# Mutating a minibinder, side chain by side chain

The target was bacterial D,D-heptose 1,7-bisphosphate phosphatase.

Target sequence: MPDQVGIISLMGTVFFDRDGVINQALVRNGHPFSPASIKEFEWMDGIHAVTEKLCSAGFRIFCVTNQPDVGRGLQDIALVEELHKMVLKELPLEKIYTCYHDDVTACDCRKPRPGLILEAASEYDLDLEQAWLVGDRWKDIDAGNAVGCQTVFVDYGYDEYLRTLPNHVVTDIKELPGLILDPTTQ

Starting binder sequence: SAEEFRRALRAFNVVRIQRKMQKYADAITDDNTRRYREIMADEDMPNDEQQERLLEILAEIKRAA

This is the structural model for those sequences.
Amino acid sequence: MPDQVGIISLMGTVFFDRDGVINQALVRNGHPFSPASIKEFEWMDGIHAVTEKLCSAGFRIFCVTNQPDVGRGLQDIALVEELHKMVLKELPLEKIYTCYHDDVTACDCRKPRPGLILEAASEYDLDLEQAWLVGDRWKDIDAGNAVGCQTVFVDYGYDEYLRTLPNHVVTDIKELPGLILDPTTQ
Amino acid sequence: SAEEFRRALRAFNVVRIQRKMQKYADAITDDNTRRYREIMADEDMPNDEQQERLLEILAEIKRAA
Repeated sequence: MPDQVGIISLMGTVFFDRDGVINQALVRNGHPFSPASIKEFEWMDGIHAVTEKLCSAGFRIFCVTNQPDVGRGLQDIALVEELHKMVLKELPLEKIYTCYHDDVTACDCRKPRPGLILEAASEYDLDLEQAWLVGDRWKDIDAGNAVGCQTVFVDYGYDEYLRTLPNHVVTDIKELPGLILDPTTQ
Repeated sequence: SAEEFRRALRAFNVVRIQRKMQKYADAITDDNTRRYREIMADEDMPNDEQQERLLEILAEIKRAA
């Protein structure tokens, strides 16, 4: 049994943002927003097949997400938790790490700070040199770059700019298995 | 080098913003074009300032569209 545990700890890791990767973001005037209800929640097209392919190839999959409307008092934490239970039931994710702080609260977890990634790495003994971070916002790319992940920017054309360069750019999450599982990117 | 990364990042963001402006080409004014050219000609402008000012022009174009 020790050999299988050692082998599992050497497997690759993928960190997903939630909004724009797992589920569709709501886009208003070129800027993305989180769904505010179960009714507004829609799976990203292809996410089930993407996560199945990565998991079948031996990757461990985590989600790291900012949900600041909870800290702002605009969203019920119980609703976010219920939605995350649904995600964990439907997709082969190990765990979802969430920062609920608003933009004025000092914390280490709100992206672009890498605290959620570091928390997952500590809890699961992950090798961040074998890790990927996939996100659609500049904060995701900065958080992944800060800890040496391979960063993948999913470019939906939002009216914002990146503050650091991603390692890779895609326009559709369905491109992820071809990118991540390619021997030349390993 | 840090300078090479800053130049590559600048080019990456500018191309993205230019593409969005092109989507609204019919709404681009002479004033938008003049300001765009002044921004791009300023070799000493920091990246964040350049890209923020370009996004301001984009917002104006989109409102006029």

All structures and binding outcomes described here are computer predictions, not laboratory measurements.

## Mutant 1: position 16

With asparagine in place of Arg16, on its first helix, the binder ranked far worse than the starting baseline. The arginine had touched the target's Phe153, formed a salt bridge with its Asp155 and hydrogen-bonded to its backbone at Tyr158 and Glu160. Short, neutral asparagine probably could not do the same, and the mutant had no reliable placement on the target.

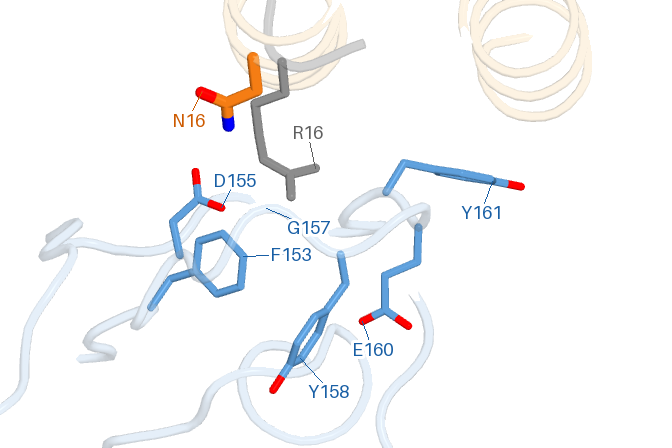
Asparagine (new side chain, orange) in place of Arg16 (old, gray), with target residues in blue, including Phe153, Asp155 and Tyr158. Dashes in these pictures mark polar contacts in a single prediction; the text counts only contacts that most of the models share.

## Mutant 2: positions 12 and 16

Histidine in place of Phe12 and methionine in place of Arg16 were predicted to weaken binding greatly. Phe12, also on helix 1, had nestled among the target's hydrophobic Phe153, Leu162, Leu165 and Val169. Histidine is more polar and methionine lacks arginine's charge, so either could explain why the binder's position became uncertain.

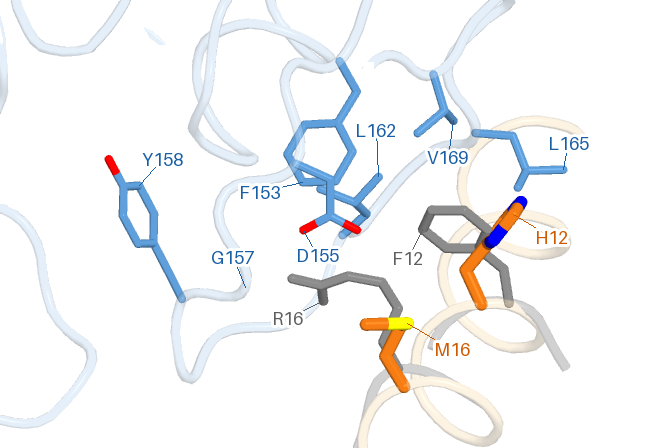
Histidine in place of Phe12 and methionine in place of Arg16, overlaid on the baseline pose near target Phe153, Asp155 and Leu162.

## Mutant 3: position 15

Alanine in place of Val15 ranked better and became the baseline. Neither side chain made lasting contact with the target, so the contacts did not explain the gain. Alanine suits helices better than valine and may have steadied helix 1.

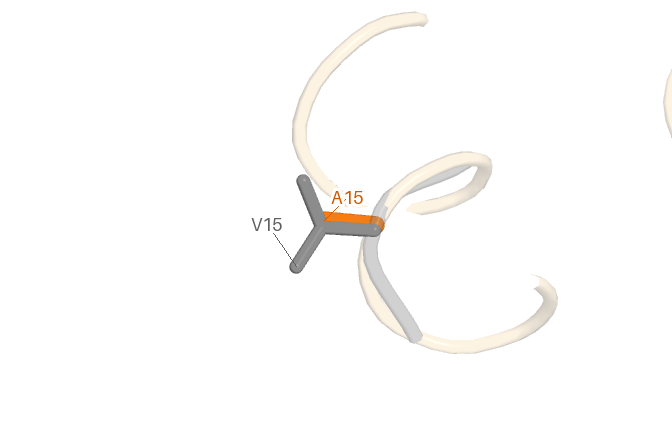
Alanine in place of Val15, with no target residue near enough to draw.

## Mutant 4: position 13

Leucine in place of Asn13 was expected to reduce affinity sharply. This helix 1 asparagine had rested against target Tyr161 and hydrogen-bonded to the backbone of target Leu162. Leucine is similar in size but its side chain cannot form that bond, a likely reason no dependable complex emerged.

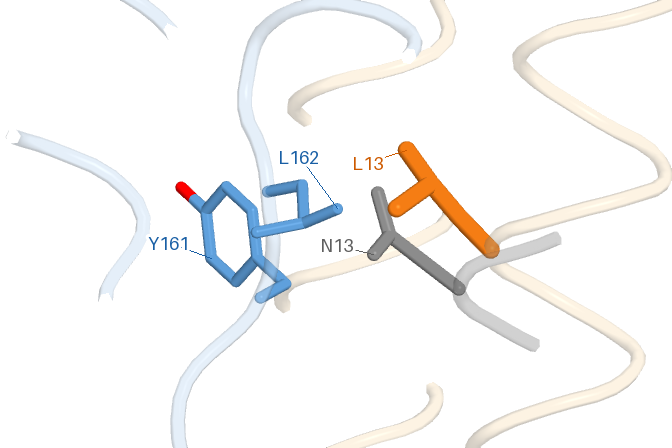
Leucine in place of Asn13, beside target Tyr161 and Leu162.

## Mutant 5: positions 12, 48 and 51

A mutant with tyrosine in place of Phe12, tyrosine in place of Asp48 and methionine in place of Gln51 was predicted to bind better. All three mutations joined the baseline.

Binder Tyr12 gained a hydrogen bond to target Asp155 but lost touch with target Leu165. On helix 3, Met51 lay against target Tyr161 as the glutamine had, while Tyr48 only grazed the ring that Asp48 had leaned on. Binder Asn13 also settled against target Leu162, and binder Arg16 left target Phe153. No single mutation could be credited.

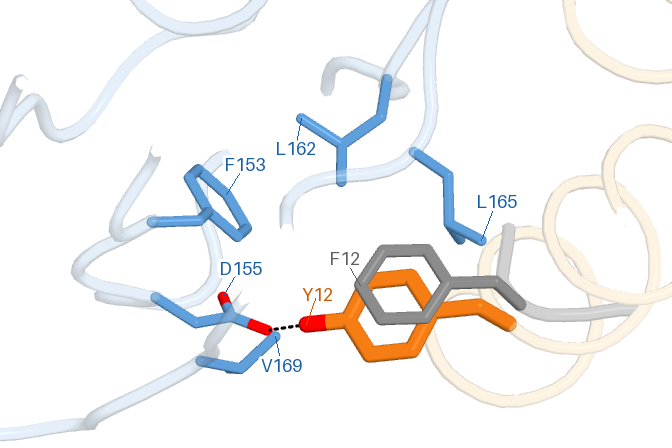
Tyrosine in place of Phe12, among target Phe153, Asp155, Leu162, Leu165 and Val169.

## Mutant 6: positions 9, 16 and 55

Lysine in place of Leu9, histidine in place of Arg16 and serine in place of Leu55 together ranked far worse. The leucines had covered a target loop, Leu9 (helix 1) from Leu162 to Leu165 and Leu55 (helix 3) from Asp159 to Tyr161. The mutant could not be placed with confidence, plausibly because it gave up both hydrophobic cover and the arginine.

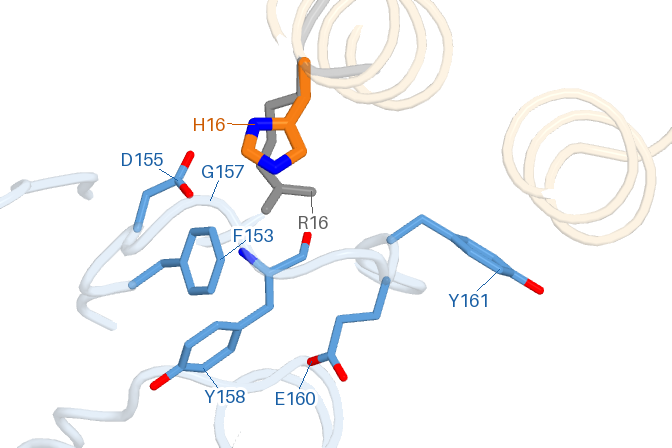
Histidine in place of Arg16, overlaid on the baseline pose near target Phe153, Asp155 and Glu160.

## Mutant 7: positions 13 and 52

Pairing tyrosine in place of Asn13 with isoleucine in place of Glu52 was predicted to weaken binding severely. Both original residues had touched target Tyr161, Glu52 from helix 3. No trustworthy arrangement was found, perhaps because bulky tyrosine could not reproduce the asparagine's close bond to the target backbone.

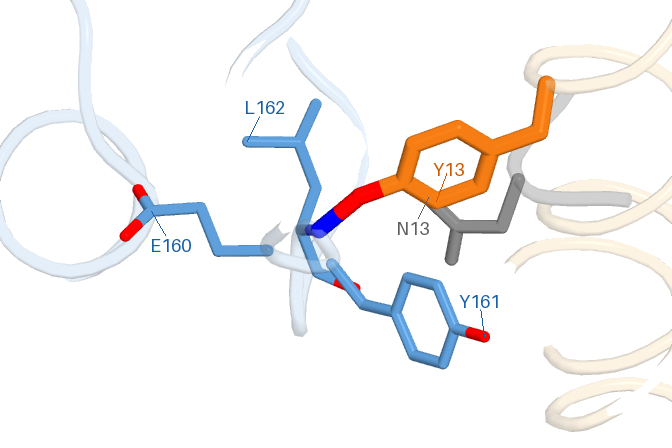
Tyrosine in place of Asn13, near target Glu160, Tyr161 and Leu162.

## Mutant 8: positions 5 and 12

Tyrosine in place of Phe5 and phenylalanine in place of Tyr12 were expected to enhance affinity, and both were carried into the baseline. Early in helix 1, Phe5 had only brushed target Leu165, whereas Tyr5 pressed against it and hydrogen-bonded to its backbone.

The restored Phe12 gave up the bond to target Asp155 but reached target Leu165 and Pro166. Binder Arg16 regained target Phe153, while binder Asn13 eased off target Leu162, keeping its hydrogen bond. Closer contact around target Leu165 may have helped, through either mutation or both.

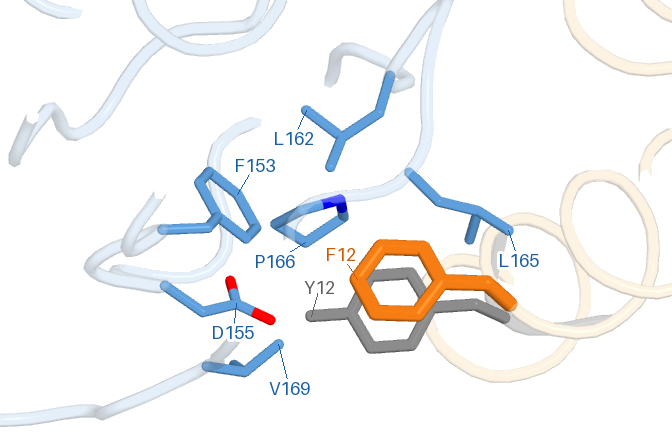
Phenylalanine in place of Tyr12, with target Phe153, Leu162, Leu165, Pro166 and Val169.

## Mutant 9: positions 5, 16 and 55

With asparagine in place of Tyr5, tyrosine in place of Arg16 and isoleucine in place of Leu55, the design was predicted to bind far worse. Asn5 scarcely reached target Leu165, and Ile55 lost target Asp159. Tyr16 kept the backbone bond to target Tyr158, but neither the bond to target Glu160 nor the salt bridge. Binder Arg19 paired with target Asp155 instead, apparently without making up the losses.

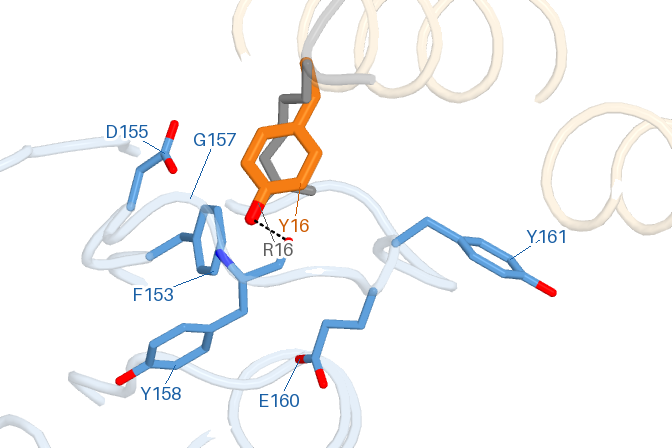
Tyrosine in place of Arg16, beside target Phe153, Asp155, Gly157 and Tyr158.

## Mutant 10: positions 16, 52 and 58

Tryptophan in place of Arg16, valine in place of Glu52 and arginine in place of Leu58 ranked far worse as a set. Trp16 made broad contact and hydrogen-bonded to target Asp155, yet lacked the arginine's salt bridge and backbone bonds. Val52 lost the hydrogen bond to target Tyr161. These losses, with reduced packing by binder Leu9 and Phe12, seemingly outweighed a new salt bridge from Arg58 to target Asp159.

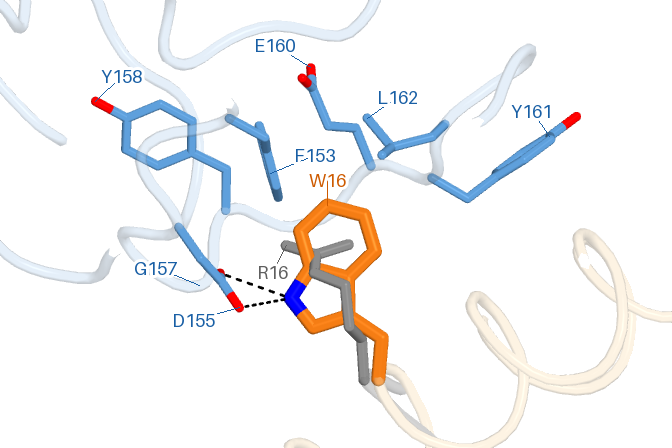
Tryptophan in place of Arg16, among target Phe153, Asp155, Glu160, Tyr161 and Leu162.

## Mutant 11: position 13

Isoleucine in place of Asn13 was predicted to weaken binding drastically. As with leucine, the binder's placement was unresolved, again suggesting that a hydrophobic side chain could not stand in for the hydrogen bond to target Leu162.

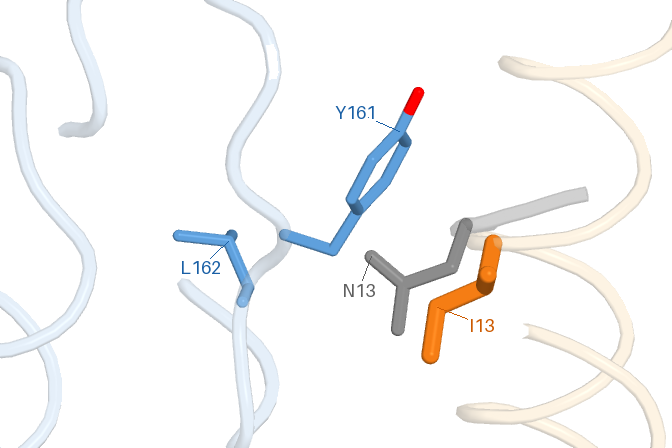
Isoleucine in place of Asn13, next to target Tyr161 and Leu162.

## Mutant 12: positions 12, 16 and 48

Combining tyrosine in place of Phe12, tyrosine in place of Arg16 and valine in place of Tyr48 was expected to reduce affinity greatly. Neither new tyrosine held on to target Phe153, and the salt bridge to target Asp155 vanished. Position 48 still only skimmed target Tyr161. Since an earlier baseline had carried Tyr12, losing Arg16 was the likeliest cause.

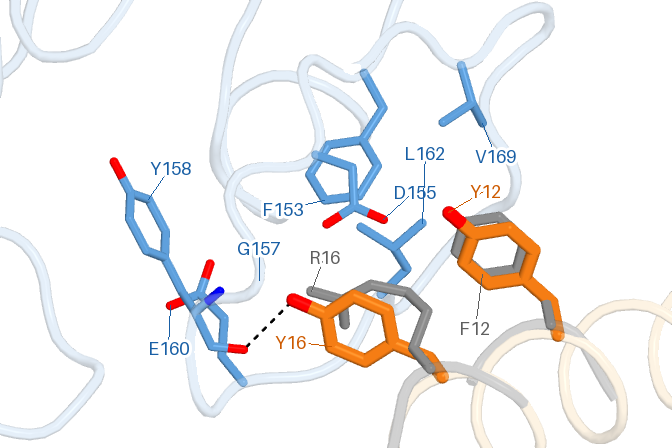
Tyrosines in place of Phe12 and Arg16, near target Phe153, Asp155, Tyr158 and Leu162.

## Mutant 13: positions 5 and 20

Glutamate in place of Tyr5 plus leucine in place of Lys20 ranked about level with the baseline, which was kept. Glu5 hardly met target Leu165. Leu20, on helix 1, still touched target Gly157 but lost the lysine's backbone bond there and its salt bridge to target Asp159. These contacts therefore looked dispensable.

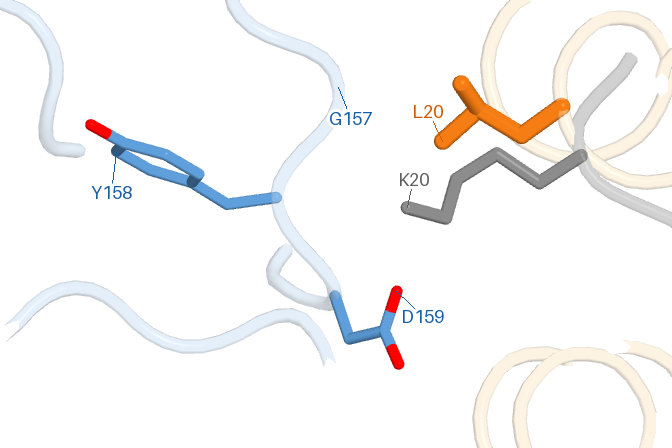
Leucine in place of Lys20, beside target Gly157, Tyr158 and Asp159.

## Mutant 14: positions 5, 16 and 48

Given glutamate in place of Tyr5, phenylalanine in place of Arg16 and glutamate in place of Tyr48, the binder ranked far worse. Phe16 lay against target Asp155 and Gly157 without any polar bond, and both glutamates stayed at the fringe. Glu5 had been tolerated in mutant 13, so suspicion fell on position 16.

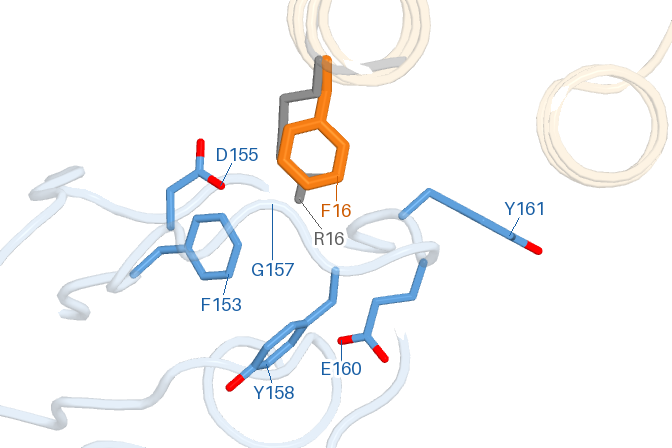
Phenylalanine in place of Arg16, near target Asp155, Gly157 and Tyr158.

## Mutant 15: positions 9, 52 and 62

Valine in place of Leu9, phenylalanine in place of Glu52 and tyrosine in place of Lys62 gave a mutant predicted to bind much worse. The shorter valine lost target Leu162 and Thr164. On helix 3, neither Phe52 nor Leu55 retained target Tyr161, and Tyr62 traded a salt bridge with target Asp159 for a hydrogen bond and packing. The damage may have been shared.

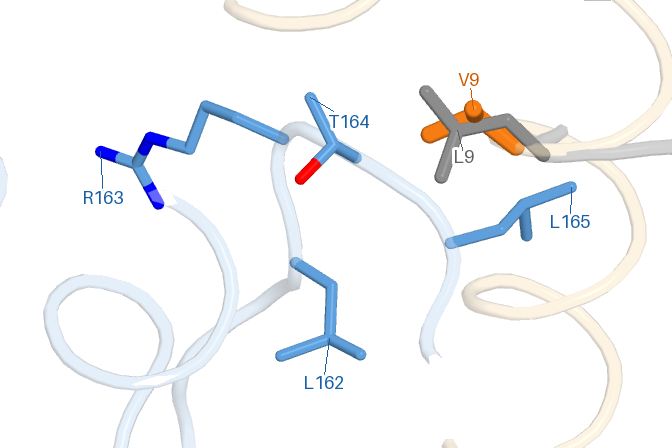
Valine in place of Leu9, along target Leu162, Arg163, Thr164 and Leu165.

## Mutant 16: position 48

Aspartate in place of Tyr48 left predicted binding essentially unchanged, and the baseline kept its tyrosine. This reversion restored closer contact with target Tyr161 to no evident benefit, suggesting that position 48 had contributed little to mutant 5.

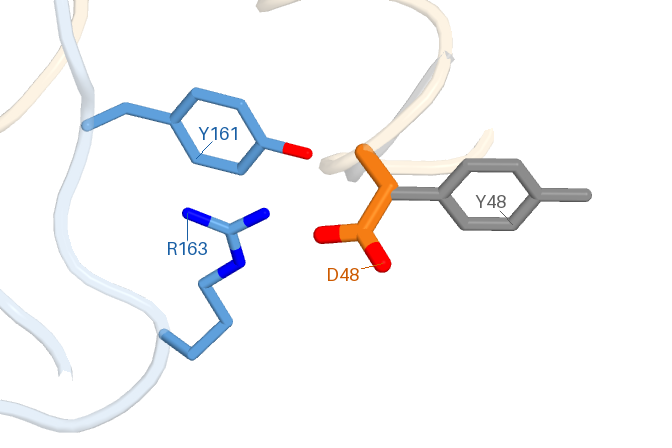
Aspartate in place of Tyr48, near target Tyr161 and Arg163.

## Mutant 17: positions 8, 9 and 20

With glutamate in place of Ala8 and glutamines in place of Leu9 and Lys20, the design ranked worse. Glu8, like the alanine, merely brushed target Leu165, and Gln20 lost bonds that had seemed expendable in mutant 13. Gln9 hydrogen-bonded to the backbone of target Arg163 but surrendered the leucine's packing, probably the main cost. Binder Leu55 also slipped off target Tyr161.

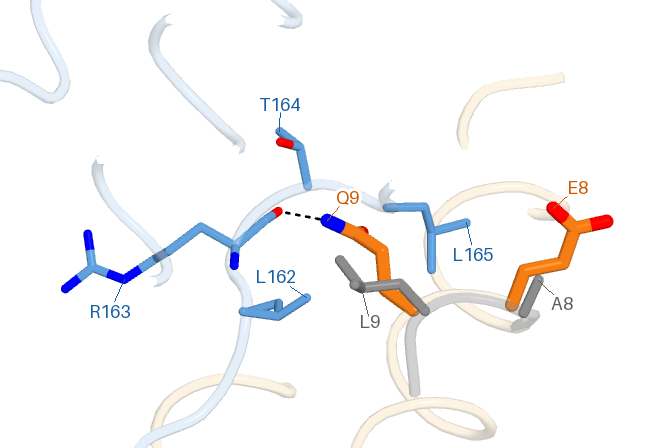
Glutamate in place of Ala8 and glutamine in place of Leu9, along target Leu162 to Leu165.

## Mutant 18: position 16

Proline in place of Arg16 was expected to reduce affinity steeply. None of the arginine's contacts persisted, and binder Leu9 lost target Leu162. Proline offers neither charge nor a hydrogen bond donor, and may also have distorted helix 1.

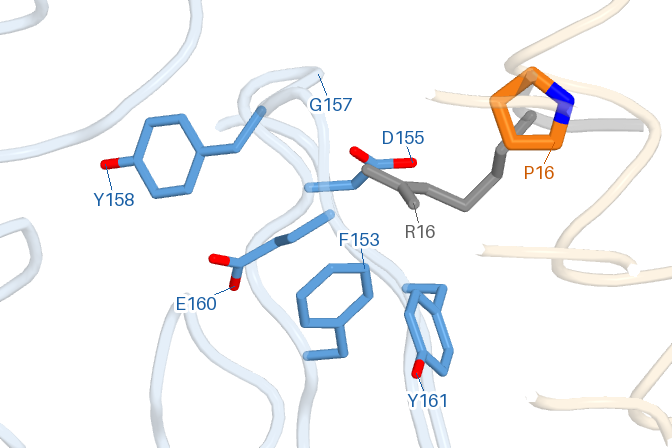
Proline in place of Arg16, with target Phe153, Asp155, Tyr158 and Glu160.

## What the predictions favored

Mutant 8 was the best design overall. It ranked far better than the start, had a confidently predicted interface, and differed by carrying Tyr5, Ala15, Tyr48 and Met51.

Final binder sequence: SAEEYRRALRAFNVARIQRKMQKYADAITDDNTRRYREIMADEDMPNYEQMERLLEILAEIKRAA

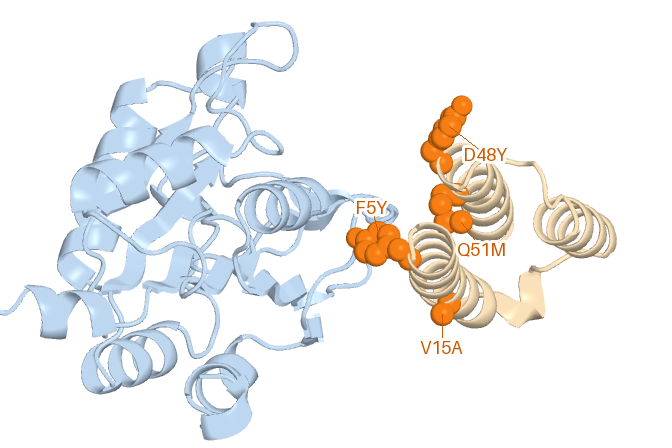
The final complex, with the target pale blue, the binder pale orange and side chains that differ from the start as orange spheres.

Above all, the predictions favored two polar anchors on the binder's first helix. Arg16 combined a positive charge for target Asp155 with the reach to bond to the neighboring loop's backbone. Asn13 offered a compact amide to the backbone of target Leu162. Every mutant lacking either ranked far worse.

Around them, the best models set binder Phe12 in the hydrophobic patch around target Phe153 and Leu162, and binder Leu9 along the loop. From helix 3, Met51, Glu52 and Leu55 met target Tyr161, while Lys62 paired with target Asp159. These preferences were less certain, because those positions changed only in combination. Binder positions 5, 20 and 48 tolerated change, and alanine outranked valine at 15.

The predictions argued against aromatic, short or uncharged residues at 16, hydrophobic ones at 13 and, more tentatively, smaller or polar ones at 9.